Antibody substitutions against SAMD13

The target is sterile alpha motif domain-containing protein 13 (SAMD13), isoform X3, from Boreoeutheria. The binder is an antibody Fv.

Target sequence: MLSVDMENKENGSVGVKNSMENGRPPDPADWAVMDVVNYFRTAGFEEQASAFQEQEIDGKSLLLMTRNDVLTGLQLKLGPALKIYEYHVKPLQTKHLKNNSS

Starting antibody: VH: QVQLVQSGAEVKKPGASVKVSCKASGYISALTRIHWVRQAPGQGLEWMGFIHFYSGYTKYNEKFRGKATMTSDTSASTAYMELSSLRSDDTAVYYCARKDYGTLQLAYWGQGTTVTVSS VL: DIVMTQSPSTLSASVGDRVTITCKASQDISSYRAWYQQKPGKAPKLLISDGNKLQSGVPSRFSGSGSGTEFTLTISSLQPDDFATYFCQQKRSSPLTFGQGTKLEIK

Folding the sequences together gives this model.
């Protein structure tokens, strides 16, 4: 199996953007489920990241979550859930709005 | 109360398509997913995929990619599943289901829609 | 895909019997599984959720045990209402998969 063959076979897979930030699309709306999960793992929420995978939350779903969805909908302890919302979900939603407010 | 009500039985010829509806009542949130499960005559249950009710994000069992198309109409509180290029082995009961907010398991099921494909 | 294998496929039993249905996963699914009951012409009904938790309104004669790759549904004293088909299901990974079913019949 040659590396040239791998480069020629669907290297531009569906959903992959030309620009990437930390190994995922810069707009959270374009994140696949595993992009979301890996974001939270890298942010120090490895135990809680499994809840996002279990609920199959992709970037579009993440951007639609309310505070209550995060605090009660993922069956997480309140402390971690508050941090996830305030330091991550809310800022990601804000970034998306900035990127699309023109 | 959470309730899922599906459209009525359908009889189709091979090559046709069919669109099954699933009307949800009760609370719907940003976390709500409508799952589709099929059961062929005398067979077990097969998970076909889900649609995120509000975002329209879909995840398909690869077995049904290209066969099934899931959509939602948020203003009508209704999810749809369309089957294309019907064959006789698409004959089955098709269920919609959603998870209970607290258990994350498929606790709420529609009554099922029988689709019969015959020449 | 995670294959869920139920045994037995058919089980004949009498009212009052203790019955056990086994489900084996092709790989470790931890506690991410459920048990459903289905009667003819009806949708499946959730009995047991993650961590072997009994659903509200399900009689206490139903119980689950096990984790990892092998787990069971037990009915401690069969009642007439329990004759149905039972399915296990995993949700550890996509696609979600069900066991082939166990039909519980009156002896």
């Amino acid at each position: 199996m040659l590396s040239v063959d791998m480069e020629n076979k669907e290297n531009g897979s569906v959903g992959v953007k030309n620009s990437m930030e930390n190994g995922r699309p810069p707009d959270p709306a374009d994140w696949a489920v595993m992009d979301v999960v890996n974001y939270f793992r890298t942010a120090g929420f490895e135990e809680q990241a499994s809840a996002f995978q279990e609920q199959e939350i992709d970037g579009k779903s993440l951007l639609l979550m309310t505070r209550n969805d995060v605090l009660t909908g993922l069956q997480l302890k309140l402390g971690p859930a508050l941090k996830i919302y305030e330091y991550h979900v809310k800022p990601l939603q804000t970034k998306h709005l900035k990127n699309n407010s023109s | 109360q959470v309730q899922l009500v599906q459209s009525g039985a359908e009889v189709k010829k091979p090559g046709a398509s069919v669109k099954v509806s699933c009307k949800a009542s009760g609370y719907i949130s940003a976390l709500t997913r409508i799952h589709w499960v099929r059961q062929a005559p005398g067979q077990g249950l097969e998970w076909m995929g889900f649609i995120h009710f509000y975002s329209g994000y879909t995840k398909y069992n690869e077995k049904f990619r290209g066969k099934a198309t899931m959509t939602s109409d948020t203003s009508a509180s209704t999810a749809y599943m369309e089957l294309s290029s019907l064959r006789s082995d698409d004959t089955a009961v098709y269920y919609c289901a959603r998870k209970d907010y607290g258990t994350l398991q498929l606790a709420y099921w529609g009554q099922g829609t029988t689709v019969t494909v015959s020449s | 895909d995670i294959v869920m294998t139920q045994s037995p496929s058919t089980l004949s039993a009498s009212v009052g019997d203790r019955v056990t249905i086994t489900c084996k996963a092709s790989q470790d699914i931890s506690s991410y599984r459920a048990w459903y009951q289905q009667k003819p012409g009806k949708a499946p009904k959730l009995l047991i959720s993650d961590g072997n938790k009994l659903q509200s309104g399900v009689p206490s004669r139903f119980s689950g045990s096990g984790s990892g790759t092998e787990f069971t549904l037990t009915i401690s004293s069969l009642q007439p209402d329990d004759f149905a088909t039972y399915f296990c299901q995993q949700k550890r990974s996509s696609p979600l998969t069900f066991g082939q079913g166990t039909k519980l019949e009156i002896k």

The site spans helices and loops between target Glu54 and Gln75, mixing charged, polar and hydrophobic side chains. Numbering runs sequentially along each chain. All structures and binding effects here are computed predictions, not laboratory measurements.

Each design is compared with the parent, the best one so far. The first parent has no reliable placement on the target, so its residues have no assignable contacts.

Does heavy-chain F50L+Y101T, which removes aromatic rings from CDR-H2 and CDR-H3, improve predicted binding, or is it a liability? Neither; it is about neutral, and the parent stays. Neither new residue touches the target consistently.

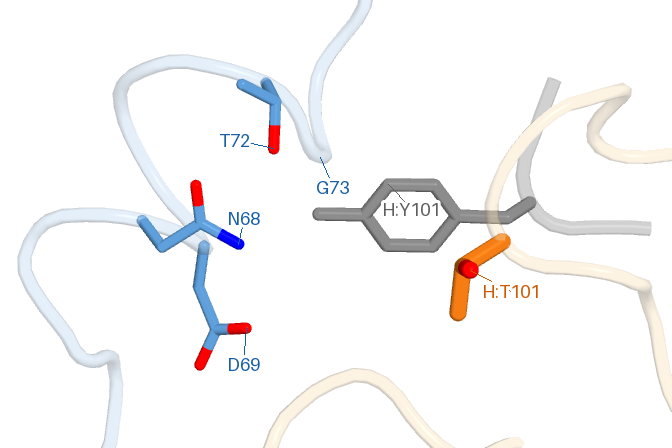
Heavy-chain Y101T is shown with target Asn68, Asp69, Thr72 and Gly73, the old side chain gray, the new one orange and the target residues blue. These views use one predicted model apiece and draw its polar contacts as dashes; the description keeps to bonds found in a majority of the models.

Is heavy-chain L31S+F50Y, which puts hydroxyls into CDR-H1 and CDR-H2, predicted to bind more tightly than the parent? No, less tightly. Its placement is uncertain, so contacts cannot explain the loss.

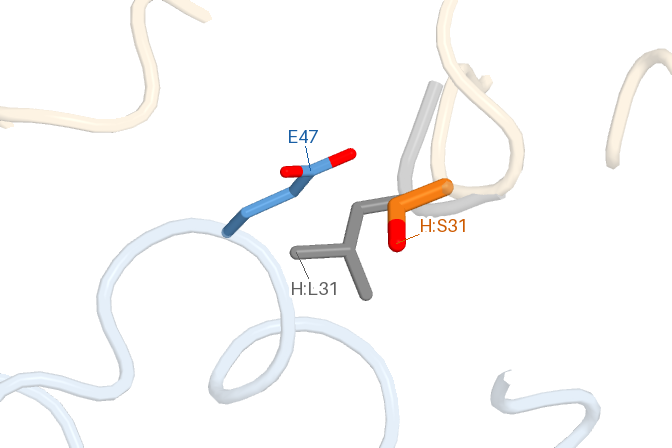
Heavy-chain L31S with target Glu47, the parent overlaid on the new pose.

Judge heavy-chain Y101S+G102E in CDR-H3: does predicted binding drop? Yes, it drops, and the complex remains ill defined. An added acid may suit this acid-rich site poorly, but a ring is lost too.

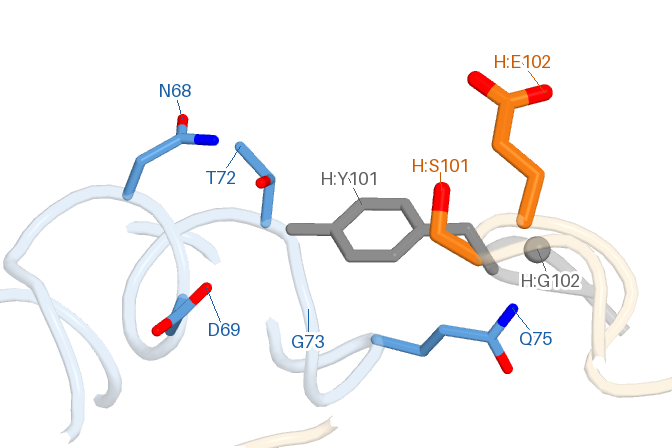
Heavy-chain Y101S+G102E with target Asp69, Thr72 and Gln75.

Is heavy-chain R33E + light-chain K91R, in CDR-H1 and CDR-L3, predicted to be better, worse or tied? Worse, with no dependable pose. The heavy-chain charge reversal is the more drastic substitution, though its effect is not isolated.

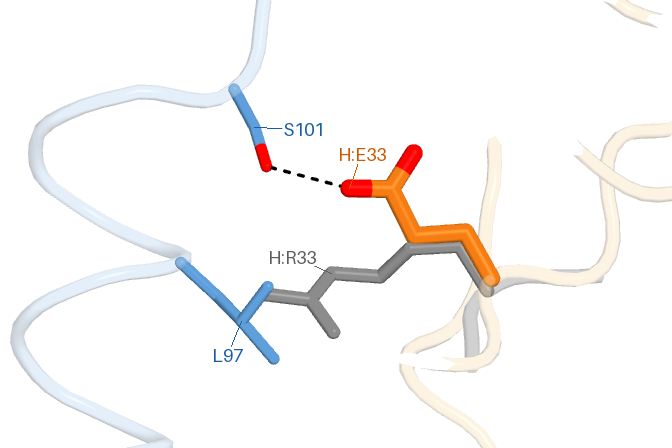
Heavy-chain R33E with target Leu97 and Ser101, the parent overlaid on the new pose.

Could you say whether heavy-chain H52T+G102D, in CDR-H2 and CDR-H3, loses or gains predicted affinity? It loses affinity. With no trustworthy structure, both the missing histidine and the added acid remain possible causes.

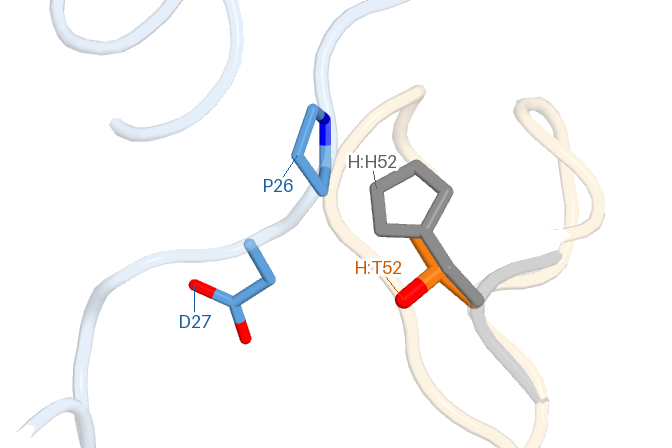
Heavy-chain H52T with target Pro26 and Asp27, the parent overlaid on the new pose.

Is heavy-chain G102K, which adds a positive charge to CDR-H3, a stronger binder? No, it is predicted to bind about as well and is not kept. The lysine alone does not settle the antibody on the target.

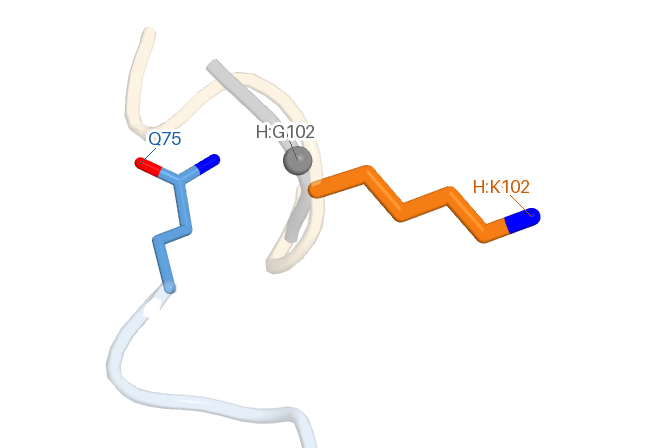
Heavy-chain G102K with target Gln75.

Does heavy-chain R33P+S55R, which removes an arginine from CDR-H1 and adds one to CDR-H2, help or hurt? It hurts predicted binding, and docking stays uncertain. Proline might distort its loop, or arginine might be too bulky a replacement for serine.

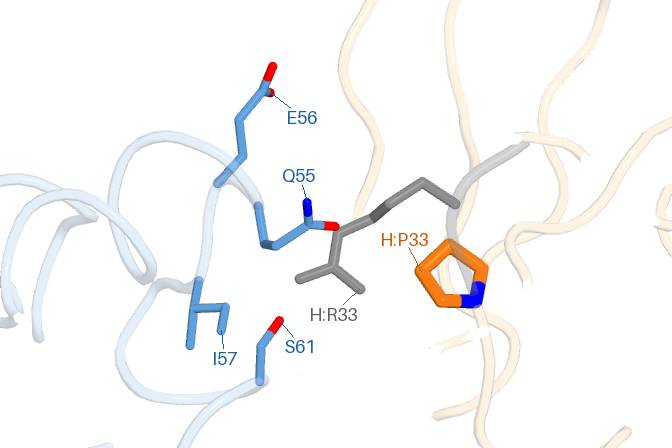
Heavy-chain R33P with target Gln55, Glu56, Ile57 and Ser61.

Is heavy-chain Y57M+K59Q, which puts flexible, neutral side chains in CDR-H2, expected to bind more tightly? No, less tightly. There are no reliable contacts to say why.

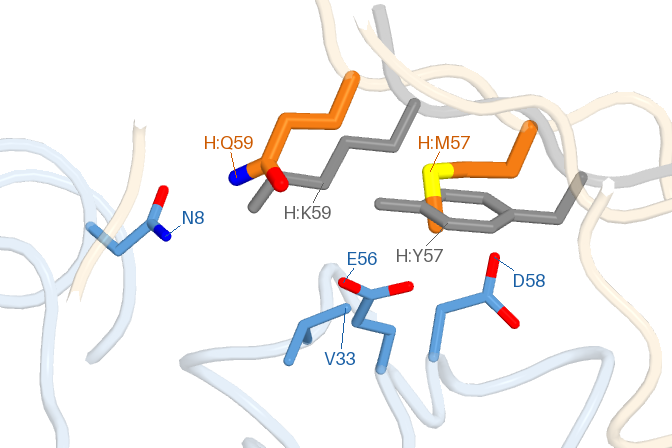
Heavy-chain Y57M+K59Q with target Val33, Glu56 and Asp58.

Consider heavy-chain Y54K + light-chain K91R, in CDR-H2 and CDR-L3: does predicted binding drop? No, it climbs, and this design becomes the parent. Light-chain Arg91 forms a salt bridge with target Glu54, while heavy-chain Lys54 only grazes target Leu64. The bridge may anchor the complex, but replacing the tyrosine could matter too. Neither substitution earns sole credit, and K91R also appeared in the weaker design with heavy-chain R33E.

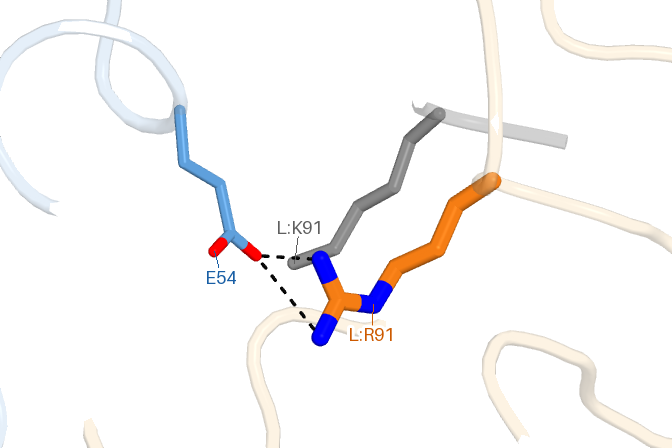
Light-chain K91R with target Glu54.

In this parent, heavy-chain Tyr27 in CDR-H1 brushes target Thr66 and Asp69, while heavy-chain Ser55 rests against target Lys60 and Ser61, hydrogen-bonding to the latter. How would you tag Y27N+S55Y: better, worse or tie? Worse in the prediction, and the defined pose is lost. Tyrosine may crowd the helix where serine fits, although asparagine could also contribute.

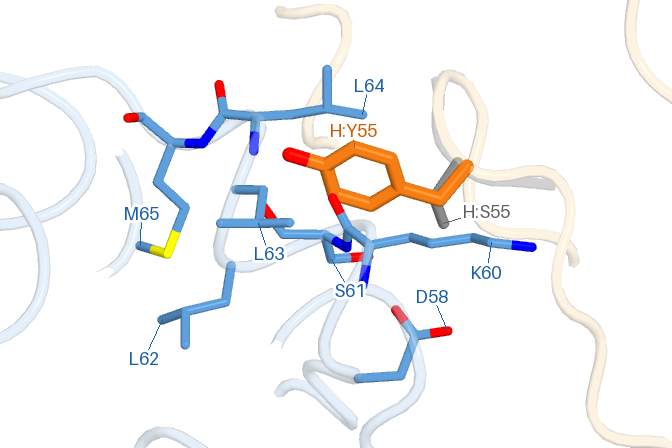
Heavy-chain S55Y, overlaid on the parent's pose, with target Lys60, Ser61 and Leu64.

Heavy-chain His52 hydrogen-bonds to the backbone of target Gln55 and Glu56 and lies against Glu56. Does H52Y lose or gain affinity? It loses a great deal of predicted affinity, and its placement becomes unreliable. The longer tyrosine probably cannot reproduce histidine's close fit to the target backbone.

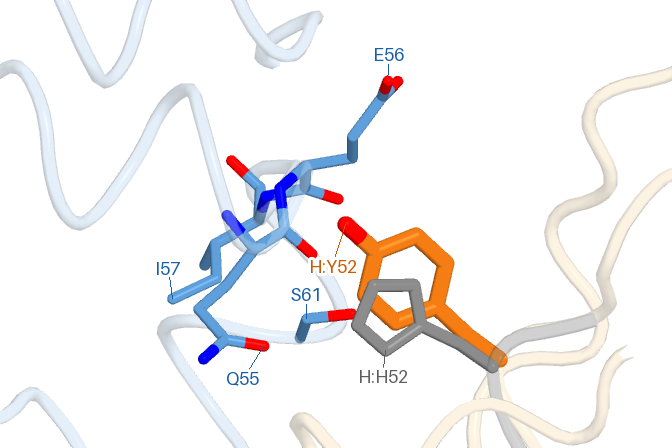
Heavy-chain H52Y, overlaid on the parent's pose, with target Gln55, Glu56 and Ser61.

Heavy-chain Tyr57 leans on target Val33 and Asp58 and hydrogen-bonds to Glu56, which heavy-chain Lys59 meets through packing and a salt bridge. Is Y57S+K59S a stronger binder? Yes, it is predicted to be stronger and becomes the parent. Ser57 hydrogen-bonds to target Asp58, while Ser59 has no lasting contact.

Other heavy-chain contacts shift. Tyr27 gains a hydrogen bond to target Asp69 as Leu31 stops packing there. Arg33 moves its hydrogen bond from the backbone of target Glu54 to that of Gln55, which His52 releases, and settles against target Glu56. Small side chains may let the loops seat better, which would fit the poorer result for methionine and glutamine, albeit in a different parent.

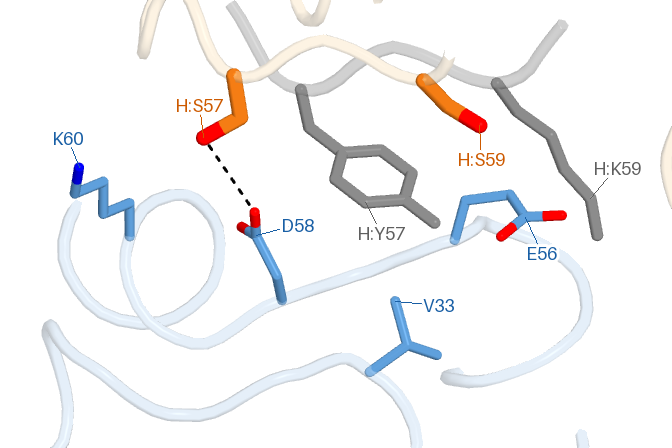
Heavy-chain Y57S+K59S with target Val33, Glu56, Asp58 and Lys60.

Heavy-chain Leu104 in CDR-H3 presses against target Glu54. Does L104S improve binding, or is it a liability? It is a predicted liability. Serine merely skims target Gln55. Leucine probably helps by covering the nonpolar stem of the glutamate that pairs with light-chain Arg91.

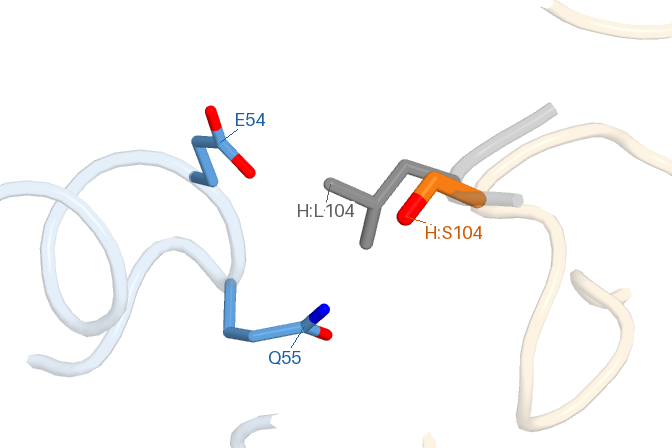
Heavy-chain L104S with target Glu54 and Gln55.

Heavy-chain Arg33 hydrogen-bonds to the backbone and side chain of target Gln55 and lies along Gln55 and Glu56, while heavy-chain Gly102 just reaches target Gln75. Does R33Y+G102R bind more tightly? No, far less tightly in the prediction, with no clear pose. Loss of the Arg33 hydrogen bonds is a plausible cause.

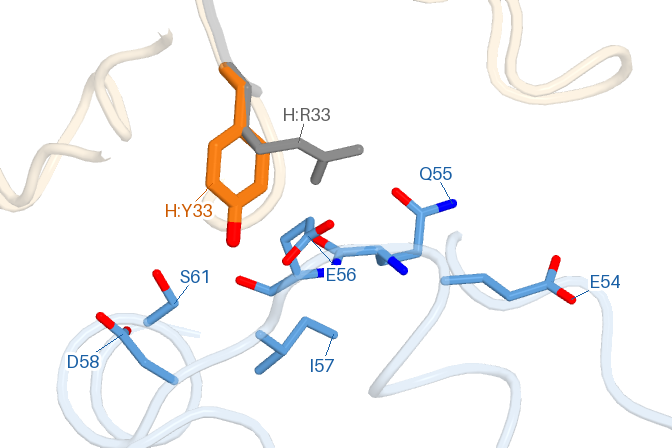
Heavy-chain R33Y, overlaid on the parent's pose, with target Glu54, Gln55, Glu56 and Asp58.

Judge heavy-chain R33Y alone, replacing that same partner of target Gln55 and Glu56: does predicted binding drop? Yes, sharply, and the pose is again uncertain. This substitution therefore suffices for a large loss. A rigid, neutral ring probably cannot replace arginine's flexible reach and hydrogen-bond donors beside an acidic patch.

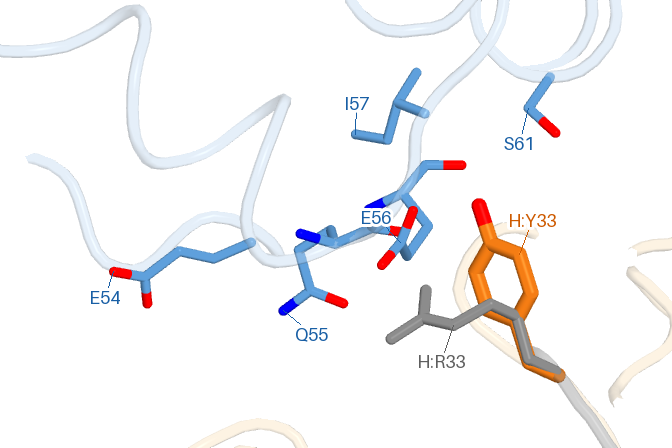
Heavy-chain R33Y, overlaid on the parent's pose, with target Gln55, Glu56 and Ile57.

Heavy-chain Tyr27 now hydrogen-bonds to target Asp69, and heavy-chain Ser55 sits against target Lys60. Is Y27W+S55F better, worse or tied? It is predicted to be far worse, with no settled placement. Both substitutions add bulk and remove a hydroxyl, so crowding, a broken bond to Asp69, or both could be responsible.

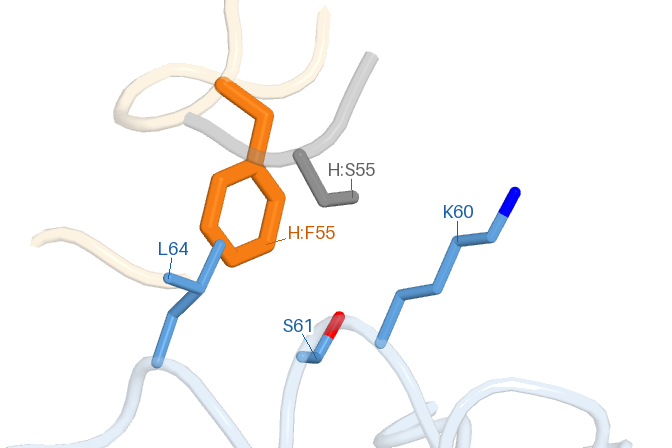
Heavy-chain S55F with target Lys60, Ser61 and Leu64.

Heavy-chain Gly102 makes only glancing contact with target Gln75. Can you tell whether G102K loses or gains affinity in this parent? It gains predicted affinity and is kept. Heavy-chain Lys102 and Tyr101 both gain hydrogen bonds from their backbones to target Gln75, suggesting that lysine favors a useful loop shape. The same substitution was neutral earlier, so its benefit seems to need an antibody that is already seated.

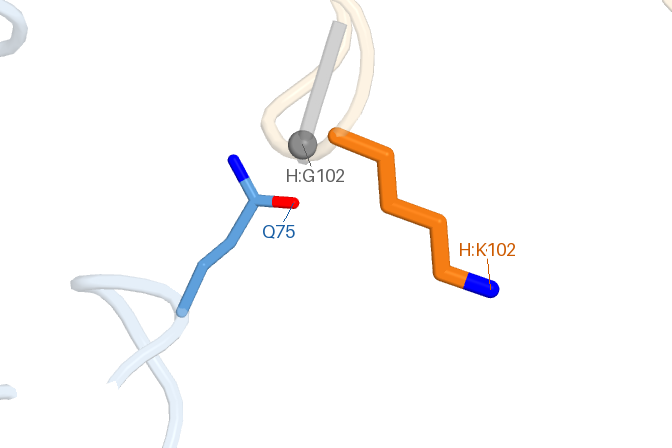
Heavy-chain G102K with target Gln75.

This last design is the best overall, with predicted binding far better than the start. It carries heavy-chain Y54K+Y57S+K59S+G102K and light-chain K91R.

Final antibody: VH: QVQLVQSGAEVKKPGASVKVSCKASGYISALTRIHWVRQAPGQGLEWMGFIHFKSGSTSYNEKFRGKATMTSDTSASTAYMELSSLRSDDTAVYYCARKDYKTLQLAYWGQGTTVTVSS VL: DIVMTQSPSTLSASVGDRVTITCKASQDISSYRAWYQQKPGKAPKLLISDGNKLQSGVPSRFSGSGSGTEFTLTISSLQPDDFATYFCQQRRSSPLTFGQGTKLEIK

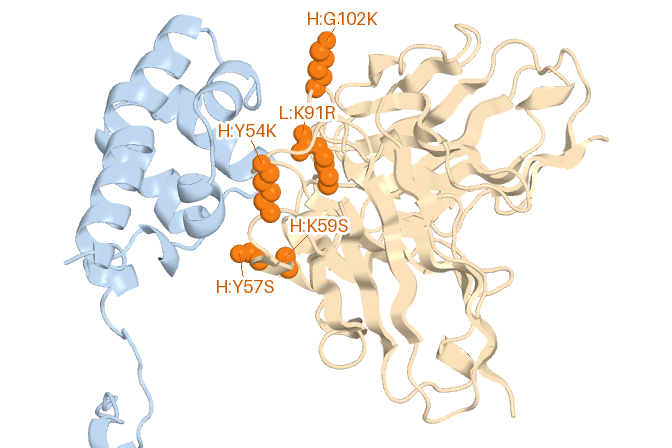
The final complex, with the target pale blue, the antibody pale orange and side chains that differ from the start as orange spheres.

The predictions favor positive charges and hydrogen-bond donors around the target's acidic stretch. Light-chain Arg91 pairs with target Glu54, against which the hydrophobic heavy-chain Leu104 rests. Heavy-chain Arg33 bonds to target Gln55, heavy-chain His52 bonds to target Ser61 and the Glu56 backbone, and heavy-chain Phe50 covers Glu56.

They also favor nonpolar side chains at the hydrophobic patch, where heavy-chain Ala30 meets target Leu64 and Met65, and heavy-chain Leu31 meets target Ile57, Met65, Gly73 and Leu74. Heavy-chain Tyr27 supplies a hydrogen bond to target Asp69, and the backbones of heavy-chain Tyr101 and Lys102 hold target Gln75.

On the heavy chain, the modelled preference is for small polar residues at 55, 57 and 59, and against tyrosine at 33 or 52 and serine at 104. Bulk at 55 and acids at 102 also look best avoided, though that evidence, like the case for the serines, comes only from paired substitutions.